Substitutions in an antibody Fv against a SpoVG protein

The target, from the putative septation protein SpoVG of Nitrospina, had this sequence: MTITKTTIYPFEPGAPYNDLKAYAEVTLEGVLTIKGIQVYRKANGAMYIRLPSQLGKNGEYKDLVIAETPDFQKHLRDTIVAAFKEQMVEGI

The starting antibody variable domains were: VH: QVQLVQSGSEVKKPGASVKVSCKASGYTFTDSGVSWVRQAPGQGLEWMGWILIGEGMAKYGNNLQGRVTVTTDTSTATAYMEVRSLTSDDTAVYYCARLRTKYSPNRRIVWGQGTLVTVSS VL: DVVMTQSPLSLPVTLGQPASISCRSSQSLLDSNGINKLNWFQQRPGQSPRRLIYKGSNRDSGVPDRFSGSGSGTTFTLKISRVEAEDVGIYYCMQYFQTPWTFGQGTKVEIK

The site lay mainly at the target's C-terminal end, where a helix bearing Lys85, Glu86 and Met88 ran into a tail of Val89, Glu90, Gly91 and Ile92. Heavy-chain CDR-H2 lay against the helix, while CDR-H3 and the light chain enclosed the tail. Residues are numbered sequentially along each chain, without an antibody numbering scheme.

All structures and binding effects were computed, with no experimental measurement. Each design was built from, and compared with, the best one so far, called the parent sequence.

The first design changed heavy-chain Trp50 to Arg, Leu99 to Val and Lys102 to Phe, and light-chain Lys55 to Pro. Trp50 and Leu99 had covered target Val89, Lys102 had lain against Met88 and Glu90, and Lys55 had formed a salt bridge with Glu90. The design was predicted to bind far more weakly, and no reliable complex emerged. Losing both nonpolar cover and a charge pair may have been responsible.

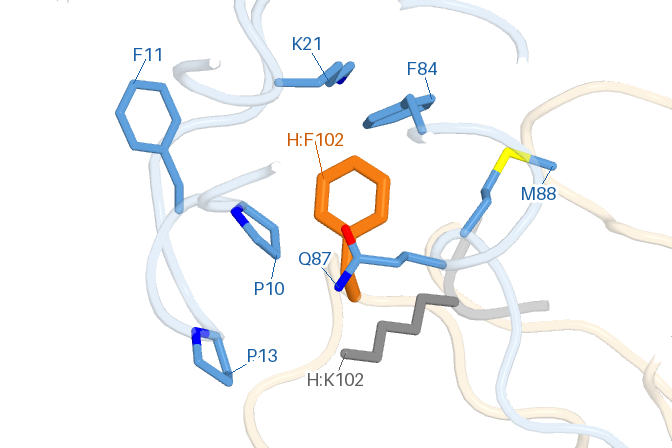
Heavy-chain Lys102 to Phe near target Phe84 and Met88, with the old side chain gray, the new one orange and target residues blue. Throughout, dashed lines are the polar contacts of just the one model drawn; the text follows the consensus of the predictions, so the two can differ.

Next came heavy-chain Ala97 to Ser and light-chain Asn39 to Val. Ala97 had touched target Ile92, and Asn39 had hydrogen-bonded to its backbone. The pair was predicted to be harmless, but the parent sequence stayed. Ser97 kept its contact while Val39 only grazed Ile92, suggesting that the hydrogen bond was dispensable.

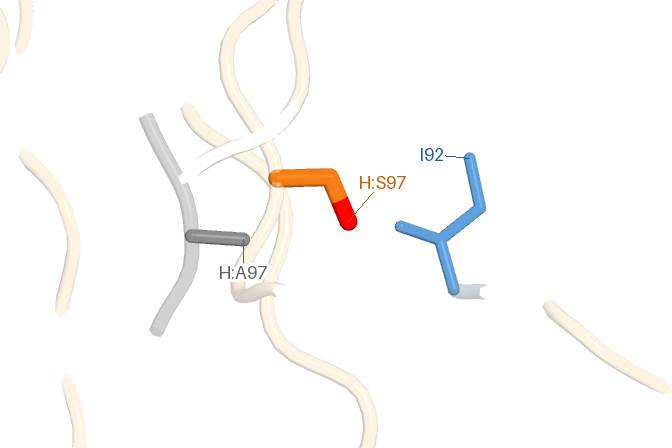
Heavy-chain Ala97 to Ser beside target Ile92.

Heavy-chain Glu55 to Asp was combined with Arg100 to Leu. Glu55 had paired with target Lys85 but sat near the like charge of Asp78. Arg100 had a salt bridge to target Glu90 and backbone hydrogen bonds to Glu90 and Gly91. Predicted to bind more tightly, this design became the parent sequence. The shorter Asp55 kept Lys85 while avoiding Asp78, plausibly easing repulsion. Leu100 retained the backbone bonds, and heavy-chain Arg107 took over the salt bridge.

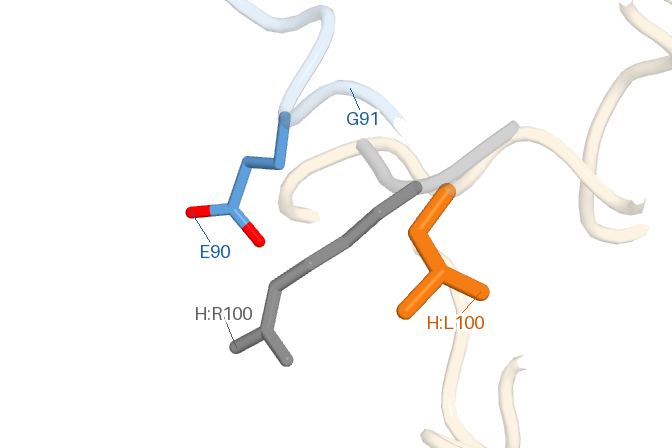
Heavy-chain Arg100 to Leu beside target Glu90 and Gly91.

Heavy-chain Tyr103 to Gln and light-chain Met94 to Arg followed. Tyr103 had rested against target Lys21, Arg41, Phe84 and Met88, and Met94 against Ile92. By the model, the result was less likely to bind. Gln103 hydrogen-bonded to Arg41 and Arg94 to the Ile92 backbone, but the ring's packing disappeared, as did the salt bridge from light-chain Lys55 to Glu90. The new bonds apparently did not repay those losses.

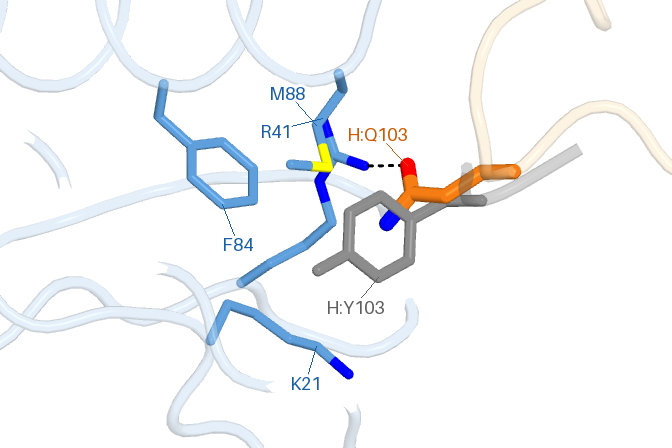
Heavy-chain Tyr103 to Gln among target Lys21, Arg41, Phe84 and Met88.

Another design changed heavy-chain Asp55 to Asn, Arg98 to Thr, Leu99 to Gly and Tyr103 to Asp. These positions had, respectively, paired with target Lys85, brushed the tail's tip, covered Val89 and rested on Phe84 and Met88. The set was predicted to be very harmful, leaving no dependable binding arrangement. Removing a charge pair and much of the nonpolar surface probably cost too much.

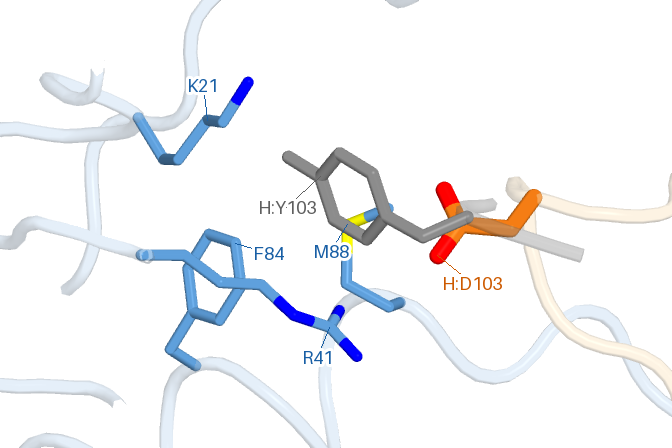
Heavy-chain Tyr103 to Asp among target Lys21, Arg41, Phe84 and Met88.

Heavy-chain Leu52 to Phe, Leu100 to Arg, Thr101 to Pro and Tyr103 to Thr were then tried. Leu52 had touched target Lys85 and Val89, Leu100 had bonded to the tail's backbone, Thr101 had skimmed it, and Tyr103 had covered Phe84 and Met88. Much weaker binding was predicted, and the complex could not be placed with confidence. Arg100 had been accommodated at the start, so likelier causes included the lost ring and proline's constraint on the loop.

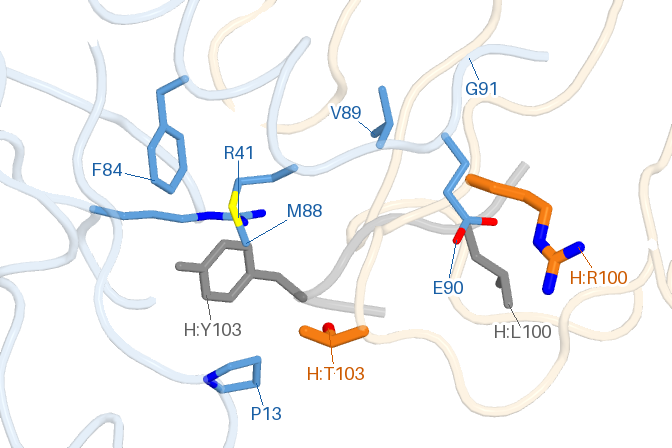
Heavy-chain Leu100 to Arg and Tyr103 to Thr near target Phe84, Met88 and Glu90.

Heavy-chain Leu100 to Val and Ile109 to Leu altered a backbone partner of target Glu90 and Gly91 and a side chain touching Ile92. Predicted binding hardly changed, and neither was kept. Val100 held only the Glu90 bond, while Leu109 still met Ile92. Similar aliphatic side chains seemed interchangeable here.

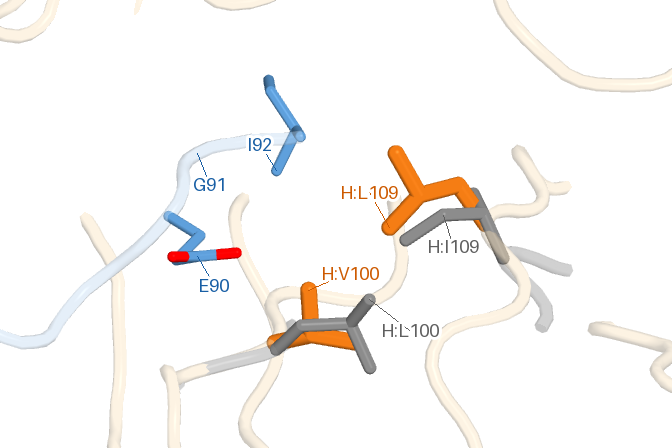
Heavy-chain Leu100 to Val and Ile109 to Leu beside target Glu90, Gly91 and Ile92.

The next design combined heavy-chain Gly54 to Ala and Arg107 to Lys with light-chain Ser32 to Thr and Tyr96 to Phe. Gly54 and Ser32 had no lasting target contact, Arg107 had paired with target Glu90, and Tyr96 had lain against Glu90 and Gly91. The substitutions were predicted to be helpful and entered the parent sequence. Lys107 and Phe96 preserved the old contacts, and Ala54 made none. Thr32 touched target Tyr9 and hydrogen-bonded to Gln87 and the Ile8 backbone, while light-chain Lys37 bonded to the Gln87 backbone and Thr99 to Glu86. Broader light-chain contact may explain the gain, though no substitution was isolated.

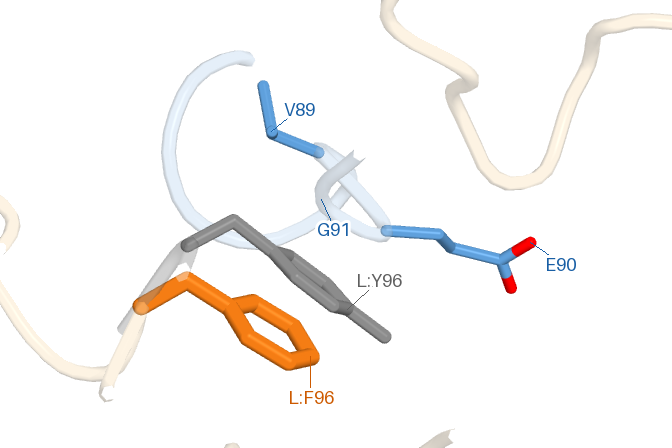
Light-chain Tyr96 to Phe beside target Val89, Glu90 and Gly91.

Heavy-chain Ala97 to Gly and light-chain Thr32 to Trp replaced a contact with target Ile92 and the contacts with Ile8, Tyr9 and Gln87. The design was about as likely to bind, by the model, and was set aside. Gly97 scarcely reached Ile92. Trp32 lost the hydrogen bonds but lay against Tyr9 and Pro10, so packing perhaps compensated.

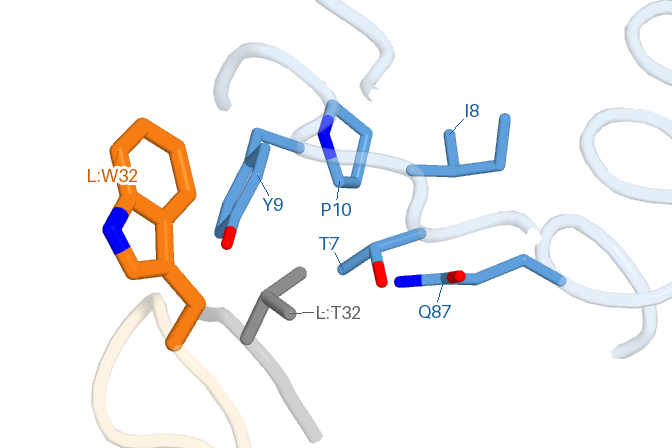
Light-chain Thr32 to Trp near target Ile8, Tyr9, Pro10 and Gln87.

Heavy-chain Leu52 to Gly, Leu99 to Asp and Lys107 to Val accompanied light-chain Lys37 to Tyr. Both leucines had covered target Val89, Lys107 had paired with Glu90, and Lys37 had bonded to the Gln87 backbone. This design was predicted to bind far more weakly and gave no trustworthy complex. A carboxylate beside nonpolar Val89 was one plausible cause, since burying an unpaired charge is costly.

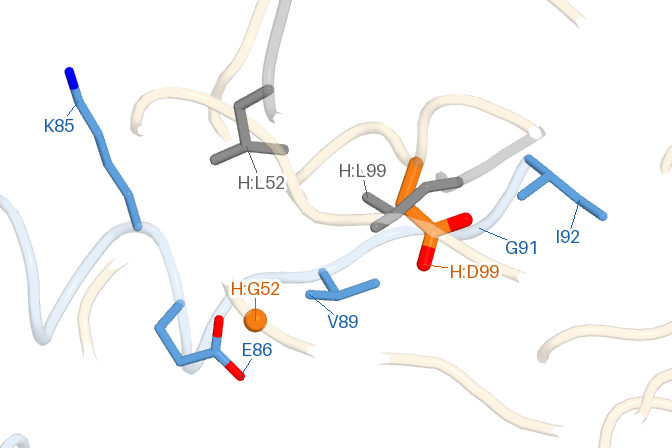
Heavy-chain Leu99 to Asp and Leu52 to Gly near target Lys85, Val89 and Ile92.

Heavy-chain Pro105 to Arg was paired with light-chain Trp101 to Asp. Pro105 had no persistent target contact, whereas Trp101 had covered target Val89, Gly91 and Ile92. The pair was predicted to be harmless, though it was not adopted. Neither new residue engaged the target steadily. Small gains elsewhere, at target Lys85 and Glu86, did not clearly explain why so large a ring could be spared.

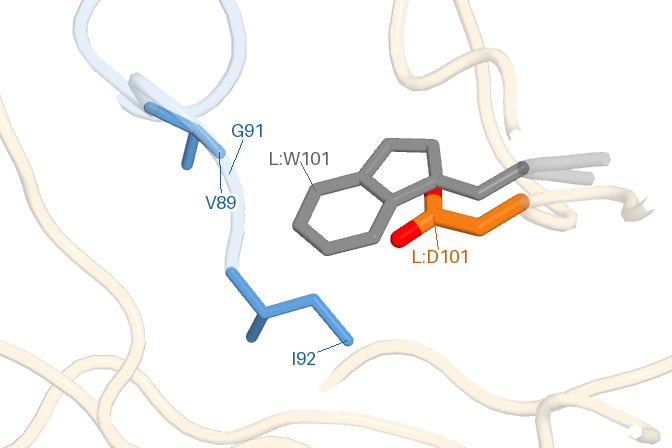
Light-chain Trp101 to Asp beside target Val89, Gly91 and Ile92.

Heavy-chain Leu99 to Arg and Lys102 to Leu came next. Leu99 had covered target Val89, while Lys102 had touched Pro13 and Met88 and bonded to the Met88 backbone. The model made this design much less likely to bind. Both new residues kept those contacts, although heavy-chain Leu52 left Val89 and Ala97 left Ile92. Arginine may have disturbed the nonpolar pocket, but the contacts hardly accounted for so large a drop.

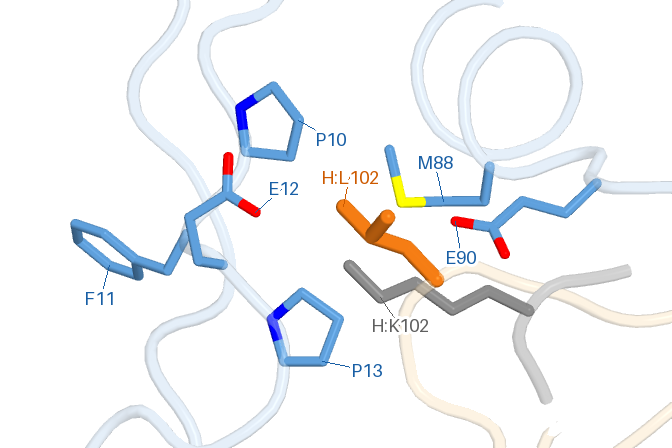
Heavy-chain Lys102 to Leu near target Pro13, Met88 and Glu90.

Heavy-chain Gly56 to Asp and Ala58 to Thr were joined by light-chain Lys37 to Arg. Only Lys37 had held a steady contact, with the backbone of target Gln87. Tighter binding was predicted, making this the parent sequence. Arg37 lay against Gln87 and hydrogen-bonded to the backbones of both Gln87 and Val89. Its broad guanidinium group probably suited these carbonyls, although Asp56 and Thr58, still out of contact, could have helped indirectly.

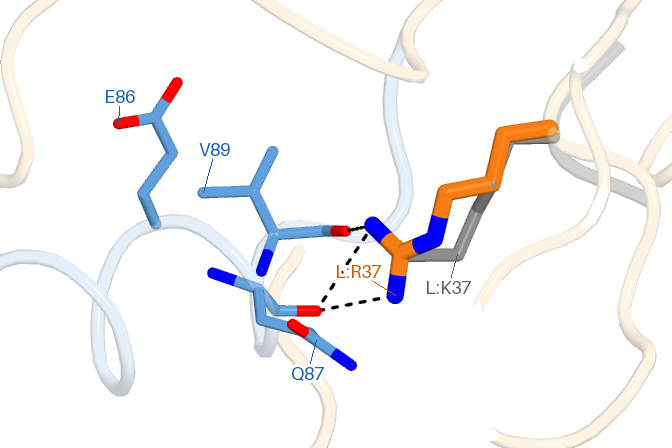
Light-chain Lys37 to Arg beside target Glu86, Gln87 and Val89.

Heavy-chain Met57 to Phe and light-chain Asn33 to Glu were tested together. Met57 had lain along target Ala82, Lys85 and Glu86, and Asn33 had hydrogen-bonded to Glu12 and the Pro10 backbone. The predicted effect was neutral, so the parent sequence remained. Phe57 preserved the packing, while Glu33 lost its bonds and approached the like charge of Glu12. A new salt bridge from heavy-chain Asp55 to target Arg41 may have offset this.

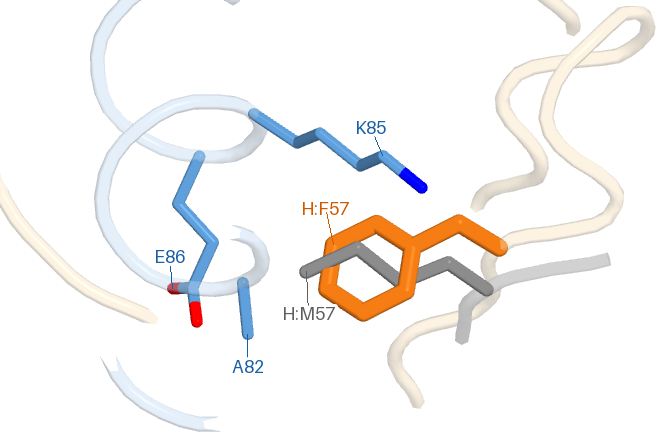
Heavy-chain Met57 to Phe against target Ala82, Lys85 and Glu86.

Heavy-chain Tyr103 to Trp was made with light-chain Thr99 to Lys. Tyr103 had rested on target Arg41, Phe84 and Met88, and Thr99 had only brushed Glu86. The pair was predicted to be harmful. Trp103 kept Phe84 and Met88 but exchanged Arg41 for Lys21, and Lys99 formed a salt bridge with Glu86. These contacts offered no clear reason for the decline.

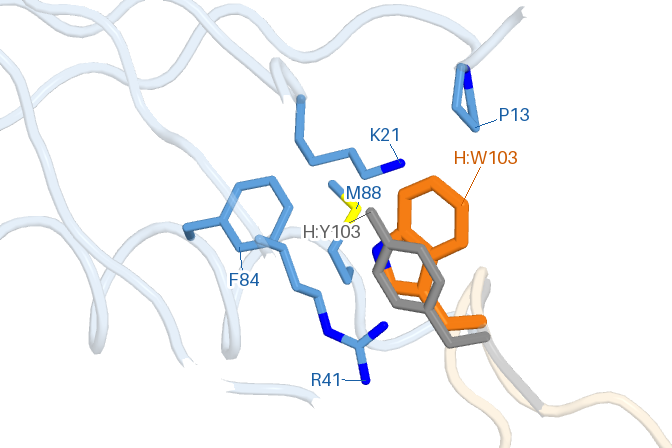
Heavy-chain Tyr103 to Trp among target Lys21, Arg41, Phe84 and Met88.

Heavy-chain Met57 to Thr and Lys59 to Arg changed the packing along target Ala82, Lys85 and Glu86 and a salt bridge to Glu86. The design was predicted to bind more weakly. Arg59 kept the bridge and bonded to the Ala82 backbone, but Thr57 reached only Lys85, with a hydrogen bond. Since Phe had been tolerated there, the helix may have needed a larger nonpolar side chain.

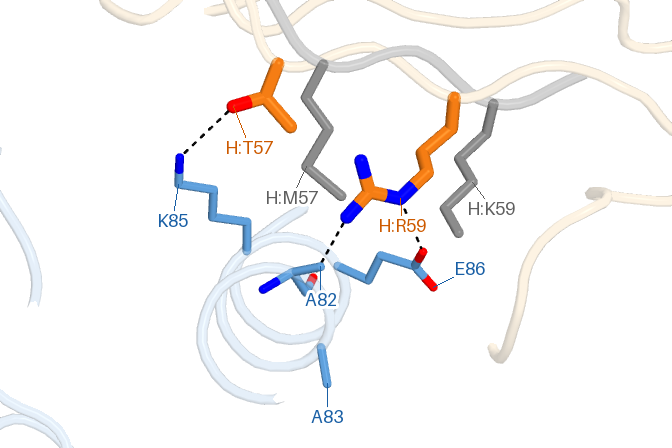
Heavy-chain Met57 to Thr and Lys59 to Arg beside target Ala82, Lys85 and Glu86.

Heavy-chain Arg98 to Phe and Lys102 to Ile were combined with light-chain Arg37 to Phe and Asn39 to Arg. Arg98 had skimmed the tail, Lys102 had met target Met88 and Glu90, and Arg37 and Asn39 had bonded to the backbone at Gln87, Val89 and Ile92. The design was far less likely to bind, by the model, and no convincing complex formed. Phe cannot make Arg37's hydrogen bonds, and Arg39 may have crowded the tail.

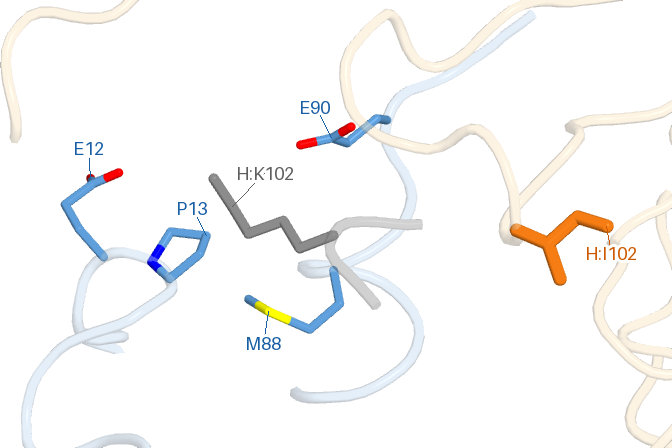
Heavy-chain Lys102 to Ile, overlaid on the parent complex, near target Pro13, Met88 and Glu90.

The best design overall carried heavy-chain Gly54 to Ala, Glu55 to Asp, Gly56 to Asp, Ala58 to Thr, Arg100 to Leu and Arg107 to Lys, with light-chain Ser32 to Thr, Lys37 to Arg and Tyr96 to Phe. It was predicted to bind far more tightly than the starting antibody, with moderate confidence in the modelled interface.

Its sequence was: VH: QVQLVQSGSEVKKPGASVKVSCKASGYTFTDSGVSWVRQAPGQGLEWMGWILIADDMTKYGNNLQGRVTVTTDTSTATAYMEVRSLTSDDTAVYYCARLLTKYSPNKRIVWGQGTLVTVSS VL: DVVMTQSPLSLPVTLGQPASISCRSSQSLLDTNGINRLNWFQQRPGQSPRRLIYKGSNRDSGVPDRFSGSGSGTTFTLKISRVEAEDVGIYYCMQFFQTPWTFGQGTKVEIK

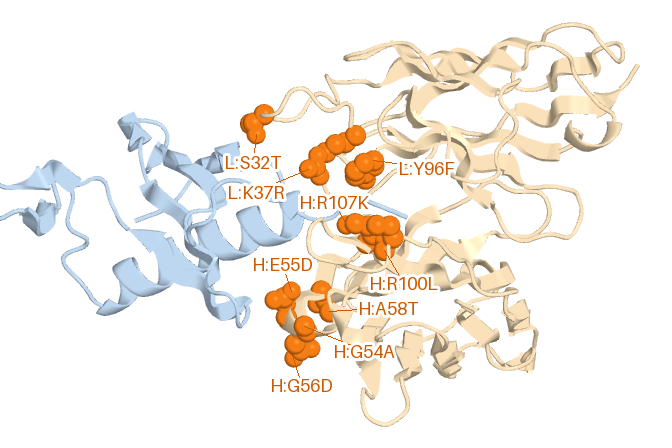
The whole final complex, with the target pale blue, the antibody pale orange and side chains that differ from the start as orange spheres.

The predictions favored a nonpolar pocket for target Val89 and Ile92, including heavy-chain Leu99, with CDR-H3 backbone bonds running along the tail. They favored complementary charges around it: heavy-chain Asp55 for target Lys85, heavy-chain Lys59 for Glu86, and heavy-chain Lys107 and light-chain Lys55 for Glu90. The target helix suited a large nonpolar residue at heavy-chain 57, Tyr at heavy-chain 103 over Phe84 and Met88, and Arg at light-chain 37 for the backbone at its end.

Every design that replaced heavy-chain Leu99, Lys102 or Tyr103 fared worse, although none was changed alone. The predictions thus favored keeping these residues, avoiding charge at heavy-chain 99, and not trading broad packing on the helix for an extra hydrogen bond.